Designing a nanobody against a Rhodococcus NIPSNAP family protein

The target, a NIPSNAP family protein from Rhodococcus or possibly one domain of it: MIYEIREYVAVPGKLSAIIDFFTNHTARMFKRYDMELISAGHTLIGEHSFGELVYTVRFANLAELENKWSQMLADPEWQQAFAAAESDGPLIRTMRRRVIDGSSIEEAP

The starting nanobody: EVQLVESGGGLVQAGGSLRLSCVASGINLQLISLAWYRQPPGNERDWVATISGDKAFYADSVKGRFTVSRDNAKNTLYLQMNSLEPEDTATYYCWDYFFSIWGQGTLVTVSS

The two are predicted to dock like this:
């Protein structure tokens, strides 16, 4: 299995809007497209404390990752919700992602 | 594979204009949010402009001088830069929000 970690640094004052969008729309889309959410939270201690949403999604491989994200991004419900959320400007200042291979690590759950 | 390639940079005199292009491959631009960033020499990358849906947003330092637009048929993002100032000298990057992909950058130098 592979794991994609995404770290979303909010535009100042927009963290609550990102969390609301995630809980109201993104998480529902993950269920719709069978994208397994492993963890989600905002950074308490770190470089972007109280200004960053972090979550991890699990996939079988890179082809599945690309295919499922592409389907989600093409969903009209998600597109409409995202456009509405950014009606007053971008929510995200920057985002970092990494995809890690968990297959060589012990202690599978 | 998603790729972003910037072009259109160069040397221009203060008060001049340039148009930058960012050509995307491997993804449909109308499905994602895209932004322009710039990195002045010896500094961090600064946000310049974002296009999200049909709306464009600008940093205060470029508002009224820069215009971002998108051509979905060509899968290309544009940055029209007018009334250029020496402070606009930077490497300009196109950035895709959803996959956090950066282009290689295109250098803009504004001489006084």
């Amino acid at each position: 299995m592979i794991y994609e970690i995404r770290e979303y640094v909010a535009v100042p004052g927009k963290l609550s809007a990102i969390i609301d969008f995630f809980t109201n729309h993104t998480a529902r889309m993950f269920k719709r497209y069978d994208m397994e959410l492993i963890s989600a939270g905002h950074t308490l201690i770190g470089e972007h404390s109280f200004g960053e949403l972090v979550y991890t999604v699990r996939f079988a491989n890179l082809a599945e990752l690309e295919n499922k994200w592409s389907q989600m991004l093409a969903d009209p419900e998600w597109q409409q919700a995202f456009a509405a959320a950014e009606s007053d400007g971008p929510l995200i200042r920057t985002m970092r992602r990494r995809v890690i291979d968990g297959s060589s690590i012990e202690e599978a759950p | 594979e998603v790729q972003l390639v910037e072009s259109g940079g160069g040397l221009v005199q203060a008060g001049g204009s340039l148009r930058l292009s960012c050509v995307a491959s491997g993804i449909n631009l109308q499905l994602i949010s895209l932004a322009w960033y710039r990195q002045p020499p010896g500094n961090e990358r600064d946000w310049v402009a974002t296009i999200s849906g049909d709306k464009a947003f600008y940093a205060d330092s470029v508002k009224g001088r820069f215009t971002v637009s998108r051509d979905n048929a060509k899968n290309t993002l544009y940055l029209q830069m007018n009334s250029l100032e020496p402070e606009d000298t930077a490497t300009y990057y196109c950035w895709d929000y959803f996959f956090s992909i950066w282009g290689q950058g295109t250098l803009v130098t504004v001489s006084s």

The target site combines helices bearing Trp69, Leu73, Trp78, Phe82 and Glu86, a loop including Ser87 to Pro90, and strands bearing Arg6, Tyr8 and Arg93 to Arg97. Numbering is sequential along each chain, not by an antibody scheme. Every structure and binding effect described here is computed, not measured.

Problem. The first trial is Phe57Lys in the binder's CDR2, where phenylalanine rests against target Asp88, Gly89 and Pro90. How does lysine fare?

Solution. Predicted affinity falls sharply, and the start remains the running best. The variant yields no reliable pose, so lost packing against the loop is only a plausible explanation.

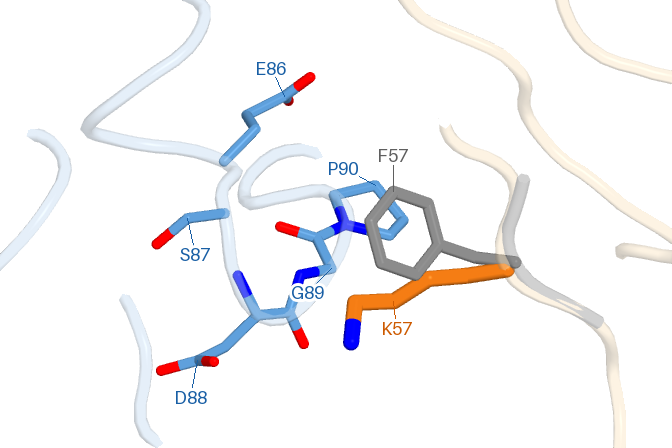
Phe57Lys, laid onto the earlier pose beside target Glu86 to Pro90, with the old side chain gray, the new one orange and target residues blue. In every panel, a dashed line is a polar contact in that particular model; only those that persist from model to model count as bonds in the text.

Problem. Binder Tyr97, in CDR3, touches target Tyr8, Phe82 and Ile92. What does Tyr97Leu do?

Solution. The variant is predicted to bind better and becomes the running best. Leucine keeps target Phe82 and Ile92 but leaves Tyr8, and binder Ser33 loses its hydrogen bond to target Glu86. A smaller aliphatic side chain may fit this hydrophobic patch more comfortably.

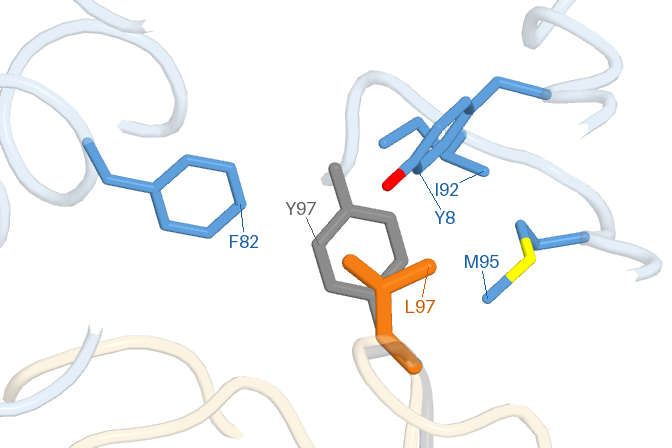
Tyr97Leu with target Tyr8, Phe82 and Ile92.

Problem. In CDR1, binder Leu31 lies against target Ala74. What follows from Leu31Asn?

Solution. Predicted affinity is essentially unchanged, and the substitution is not kept. Asparagine hydrogen-bonds to target Gln79, perhaps offsetting the small nonpolar contact it gives up.

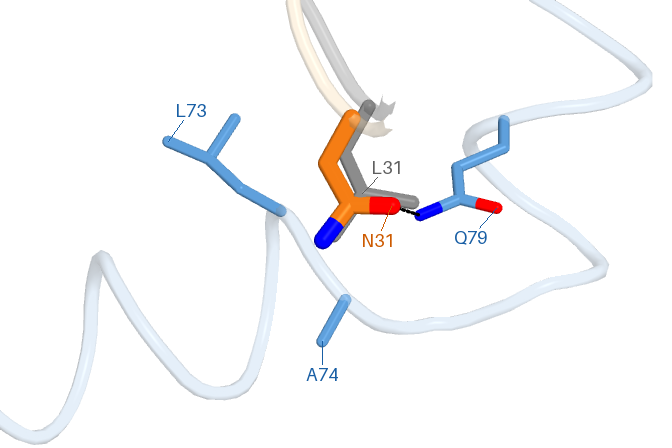
Leu31Asn with target Leu73, Ala74 and Gln79.

Problem. Binder Phe98, in CDR3, contacts target Leu73, Trp78 and Phe82, while its backbone hydrogen-bonds to Arg6. How does Phe98Asp compare?

Solution. It ranks far lower than the running best, with no dependable pose. Aspartate probably cannot repay the cost of burying a charge among these hydrophobic residues, even with an arginine nearby.

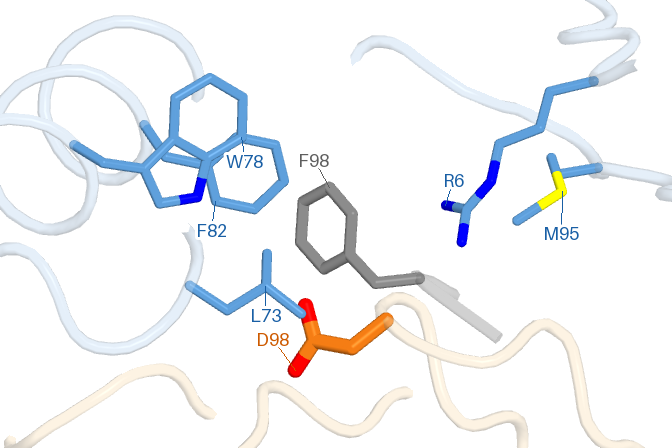
Phe98Asp with target Arg6, Leu73, Trp78 and Phe82.

Problem. This trial repeats Phe57Lys, now alongside Leu97. The binder's ring still covers target Asp88, Gly89 and Pro90. What happens in this background?

Solution. Again the variant is predicted to bind much worse. Lysine touches only target Pro90, and binder Lys55 loses its hydrogen bond to the backbone of target Ser87. A flexible, charged chain seems a poor replacement for a flat ring.

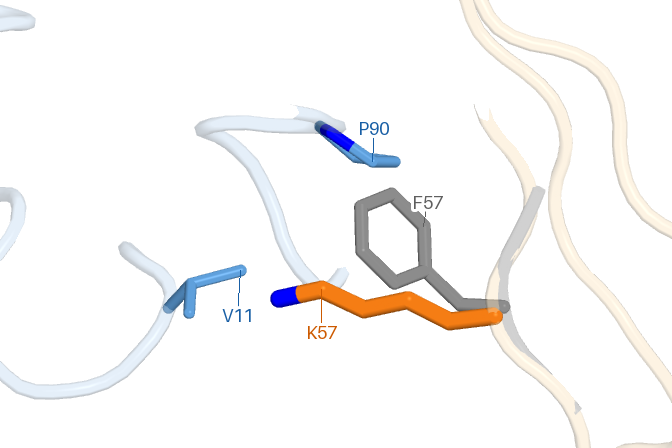
Phe57Lys with target Val11 and Pro90, the old binder laid onto the new pose.

Problem. Phe57Met puts a nonpolar chain in place of the same ring on target Asp88 to Pro90. Where does it rank?

Solution. Far lower than the running best. Methionine also reaches only target Pro90, which suggests that hydrophobicity is insufficient and that this loop favors a broad aromatic face.

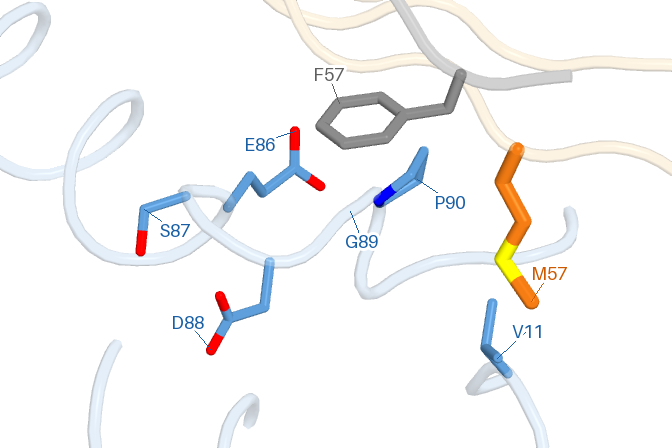
Phe57Met with target Val11 and Glu86 to Pro90.

Problem. Binder Ser100, in CDR3, hydrogen-bonds to the backbone of target Met95 and touches Met95 and Arg97. What is the effect of Ser100Trp?

Solution. Predicted affinity falls steeply. Tryptophan adds contact with target Arg96, but the hydrogen bond disappears and binder Trp95 loses target Met95. The bulk likely disturbs a close fit along the strand.

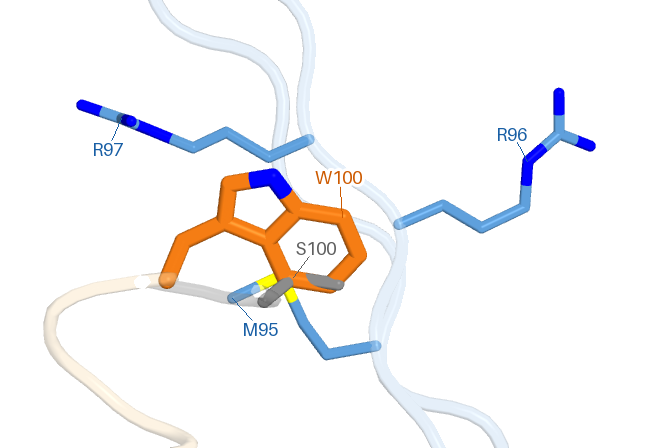
Ser100Trp with target Met95, Arg96 and Arg97.

Problem. Next door in CDR3, binder Phe99 leans on target Trp69 and Leu73. What is the effect of Phe99Trp?

Solution. Predicted affinity rises, making Tyr97Leu/Phe99Trp the running best. Tryptophan retains both contacts and also reaches target Glu66. Its larger ring probably covers more of the helix while preserving the hydrophobic packing.

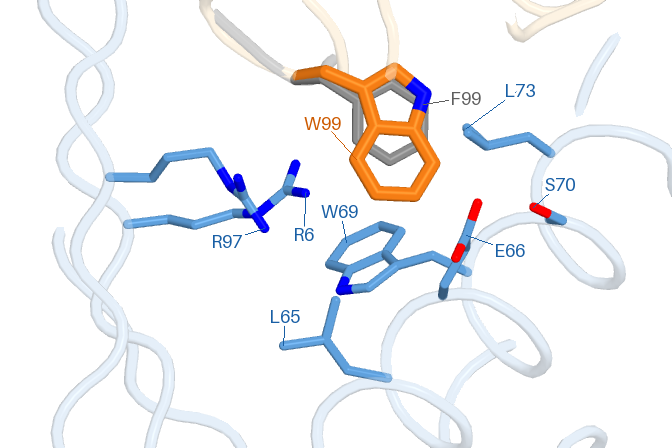
Phe99Trp with target Glu66, Trp69 and Leu73.

Problem. Binder Trp95, in CDR3, lies across target Thr94 and Met95. How does Trp95Asp fare?

Solution. It is predicted to bind far worse. Aspartate makes no persistent contact with the target. Binder Ser33 regains its hydrogen bond to target Glu86, but that apparently cannot replace the ring's packing on the strand.

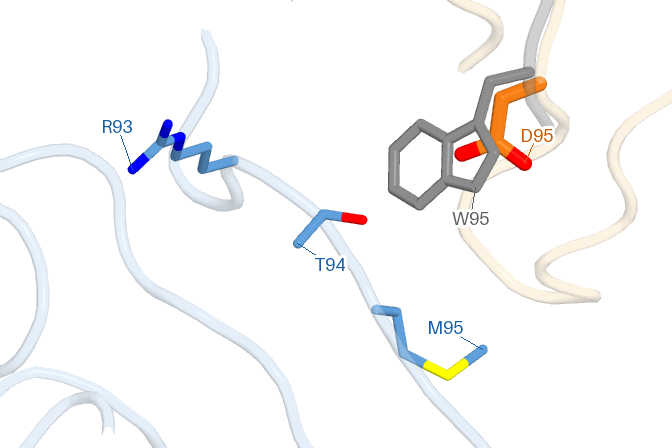
Trp95Asp with target Arg93, Thr94 and Met95.

Problem. Ser100Tyr replaces the binder serine that bonds to the target's Met95 backbone and touches Arg97. What does this larger hydroxyl-bearing residue do?

Solution. The design ranks much lower. Like tryptophan, tyrosine touches target Met95, Arg96 and Arg97, forfeits the hydrogen bond and separates binder Trp95 from target Met95. Both trials suggest that this spot suits a small hydrogen-bonding residue.

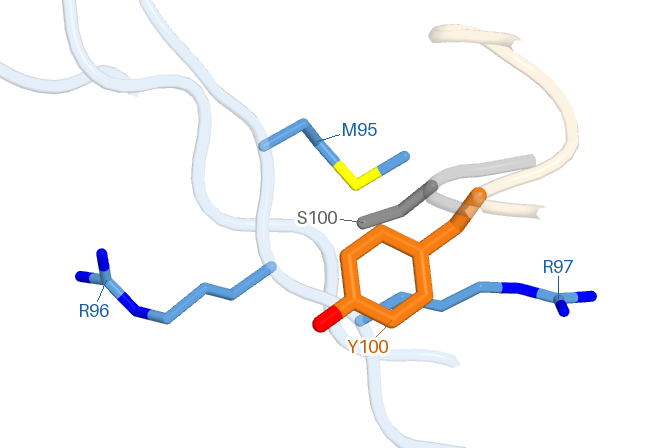
Ser100Tyr with target Met95, Arg96 and Arg97.

Problem. In CDR2, binder Ser52 sits against target Glu86 and hydrogen-bonds to it. What follows from Ser52Leu?

Solution. A large fall in predicted affinity. Leucine meets target Phe82 and Ala83 instead, and binder Thr50 comes away from target Pro90. The new nonpolar contacts probably fail to compensate for the lost hydrogen bond and loop packing.

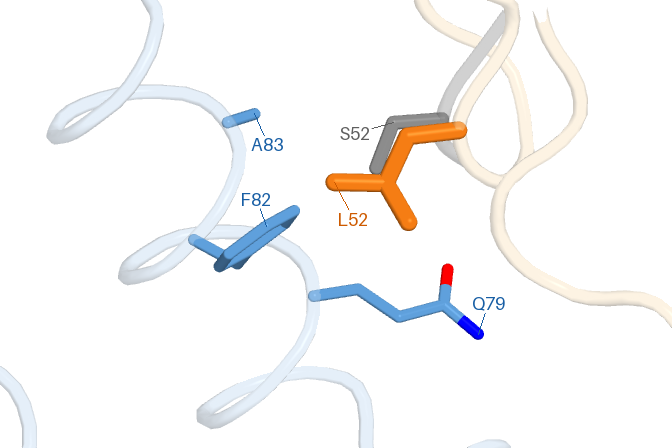
Ser52Leu with target Gln79, Phe82 and Ala83, the old binder laid onto the new pose.

Problem. Binder Leu97 nestles against target Phe82 and Ile92. Where does Leu97Phe rank?

Solution. Lower than the running best. Phenylalanine keeps both partners and adds target Tyr8, but binder Phe98 loses target Trp78 and Phe82 while picking up Trp69. The extra ring may push its neighbor out of a better position.

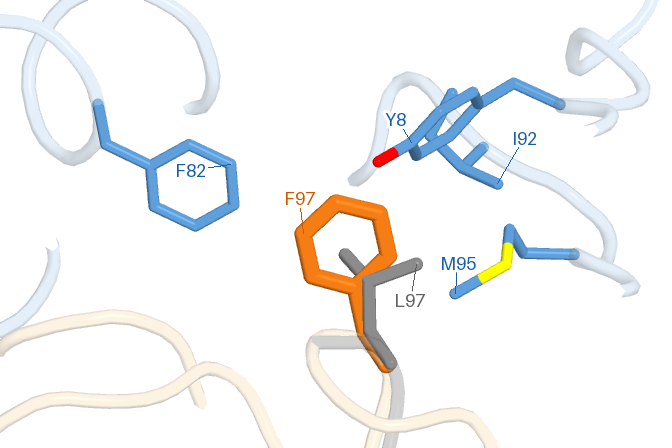
Leu97Phe with target Tyr8, Phe82 and Ile92.

Problem. Trp95Val exchanges the binder's ring on target Thr94 and Met95 for a branched, nonpolar side chain. What happens?

Solution. Predicted affinity falls a long way. Valine has no lasting target contact, and binder Leu97 loses target Ile92. Since valine and aspartate both fare badly, tryptophan's size and reach seem to matter here.

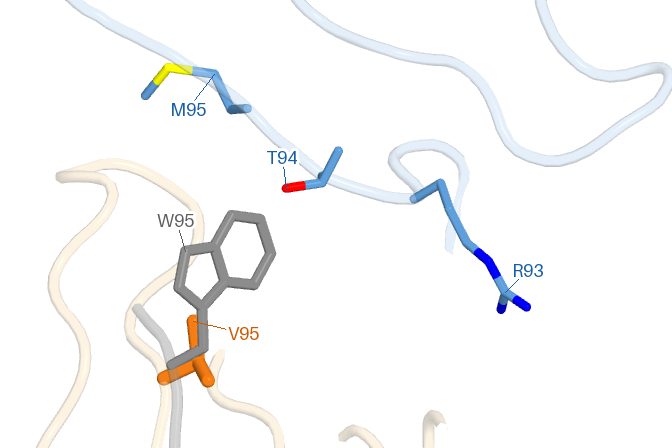
Trp95Val with target Arg93, Thr94 and Met95.

Problem. Binder Trp99 spans target Glu66, Trp69 and Leu73. How does Trp99Glu compare?

Solution. The variant is predicted to bind much worse. Glutamate forms a salt bridge with target Arg97 but abandons all three helix contacts. That ion pair is probably worth less than the surface an aromatic ring buries.

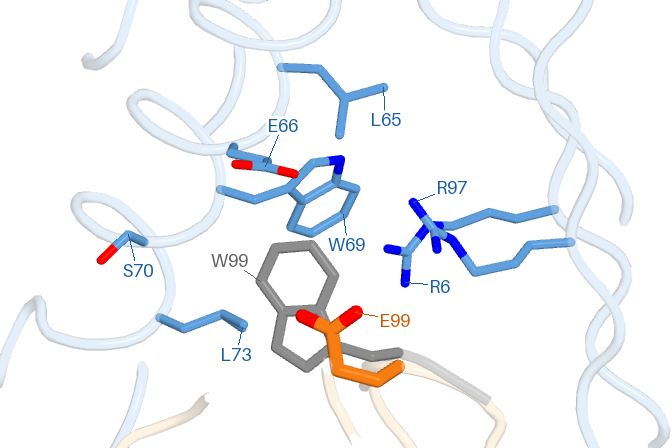
Trp99Glu with target Glu66, Trp69, Leu73 and Arg97.

Problem. Leu97Tyr restores the binder's original residue where leucine touches target Phe82 and Ile92. What does it do with binder Trp99 present?

Solution. Predicted affinity falls, so leucine stays. Tyrosine touches the same two residues, but binder Phe98 loses target Phe82 and binder Trp99 loses target Glu66. Once more, a ring here appears to unsettle the neighboring CDR3 residues.

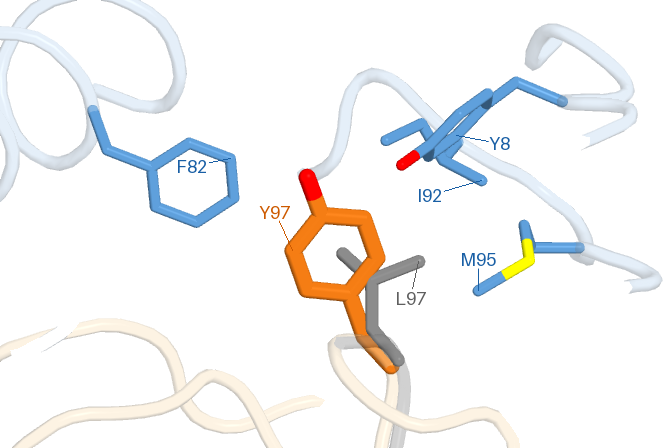
Leu97Tyr with target Tyr8, Phe82 and Ile92.

Problem. Binder Phe98 still meets target Leu73, Trp78 and Phe82, with its backbone bonded to Arg6. How does Phe98Ile fare?

Solution. It ranks lower and is not kept. The backbone bond survives, but isoleucine's packing extends only to target Leu73, and binder Trp99 trades target Glu66 and Leu73 for Leu65 and Arg97. Isoleucine is likely too short to reach the target's two aromatic rings.

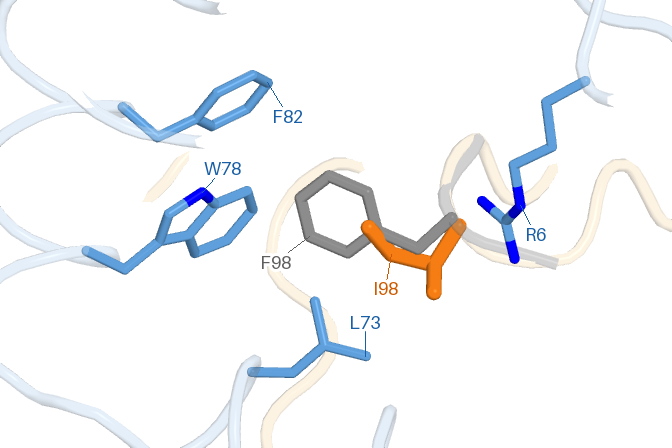
Phe98Ile with target Arg6, Leu73, Trp78 and Phe82.

The best design overall is Tyr97Leu/Phe99Trp. It ranks far higher than the start, and its interface is predicted with moderate confidence.

Its sequence: EVQLVESGGGLVQAGGSLRLSCVASGINLQLISLAWYRQPPGNERDWVATISGDKAFYADSVKGRFTVSRDNAKNTLYLQMNSLEPEDTATYYCWDLFWSIWGQGTLVTVSS

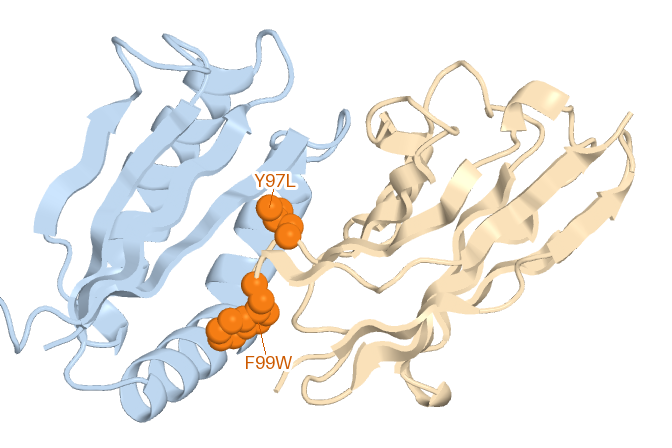
The final complex, with the target pale blue, the binder pale orange and the Tyr97Leu/Phe99Trp side chains as orange spheres.

Against this target, the predictions favor a hydrophobic CDR3 with each side chain sized to its place. Binder Trp95 supplies a large ring for the target strand, Phe98 meets the target's Leu73, Trp78 and Phe82 cluster, and Trp99 covers the helix around target Trp69. Among these rings, binder position 97 does better with leucine than with either aromatic residue tried. In CDR2, Phe57 provides a flat face for the target's Gly89 and Pro90 loop.

The predictions also favor small hydrogen-bonding residues at two binder positions: Ser52 for target Glu86 and Ser100 for the target's Met95 backbone. They argue against enlarging those serines and against replacing the rings at binder positions 57, 95, 98 and 99 with charged residues. At 57, 95 and 98, even the aliphatic replacements tried lower predicted affinity.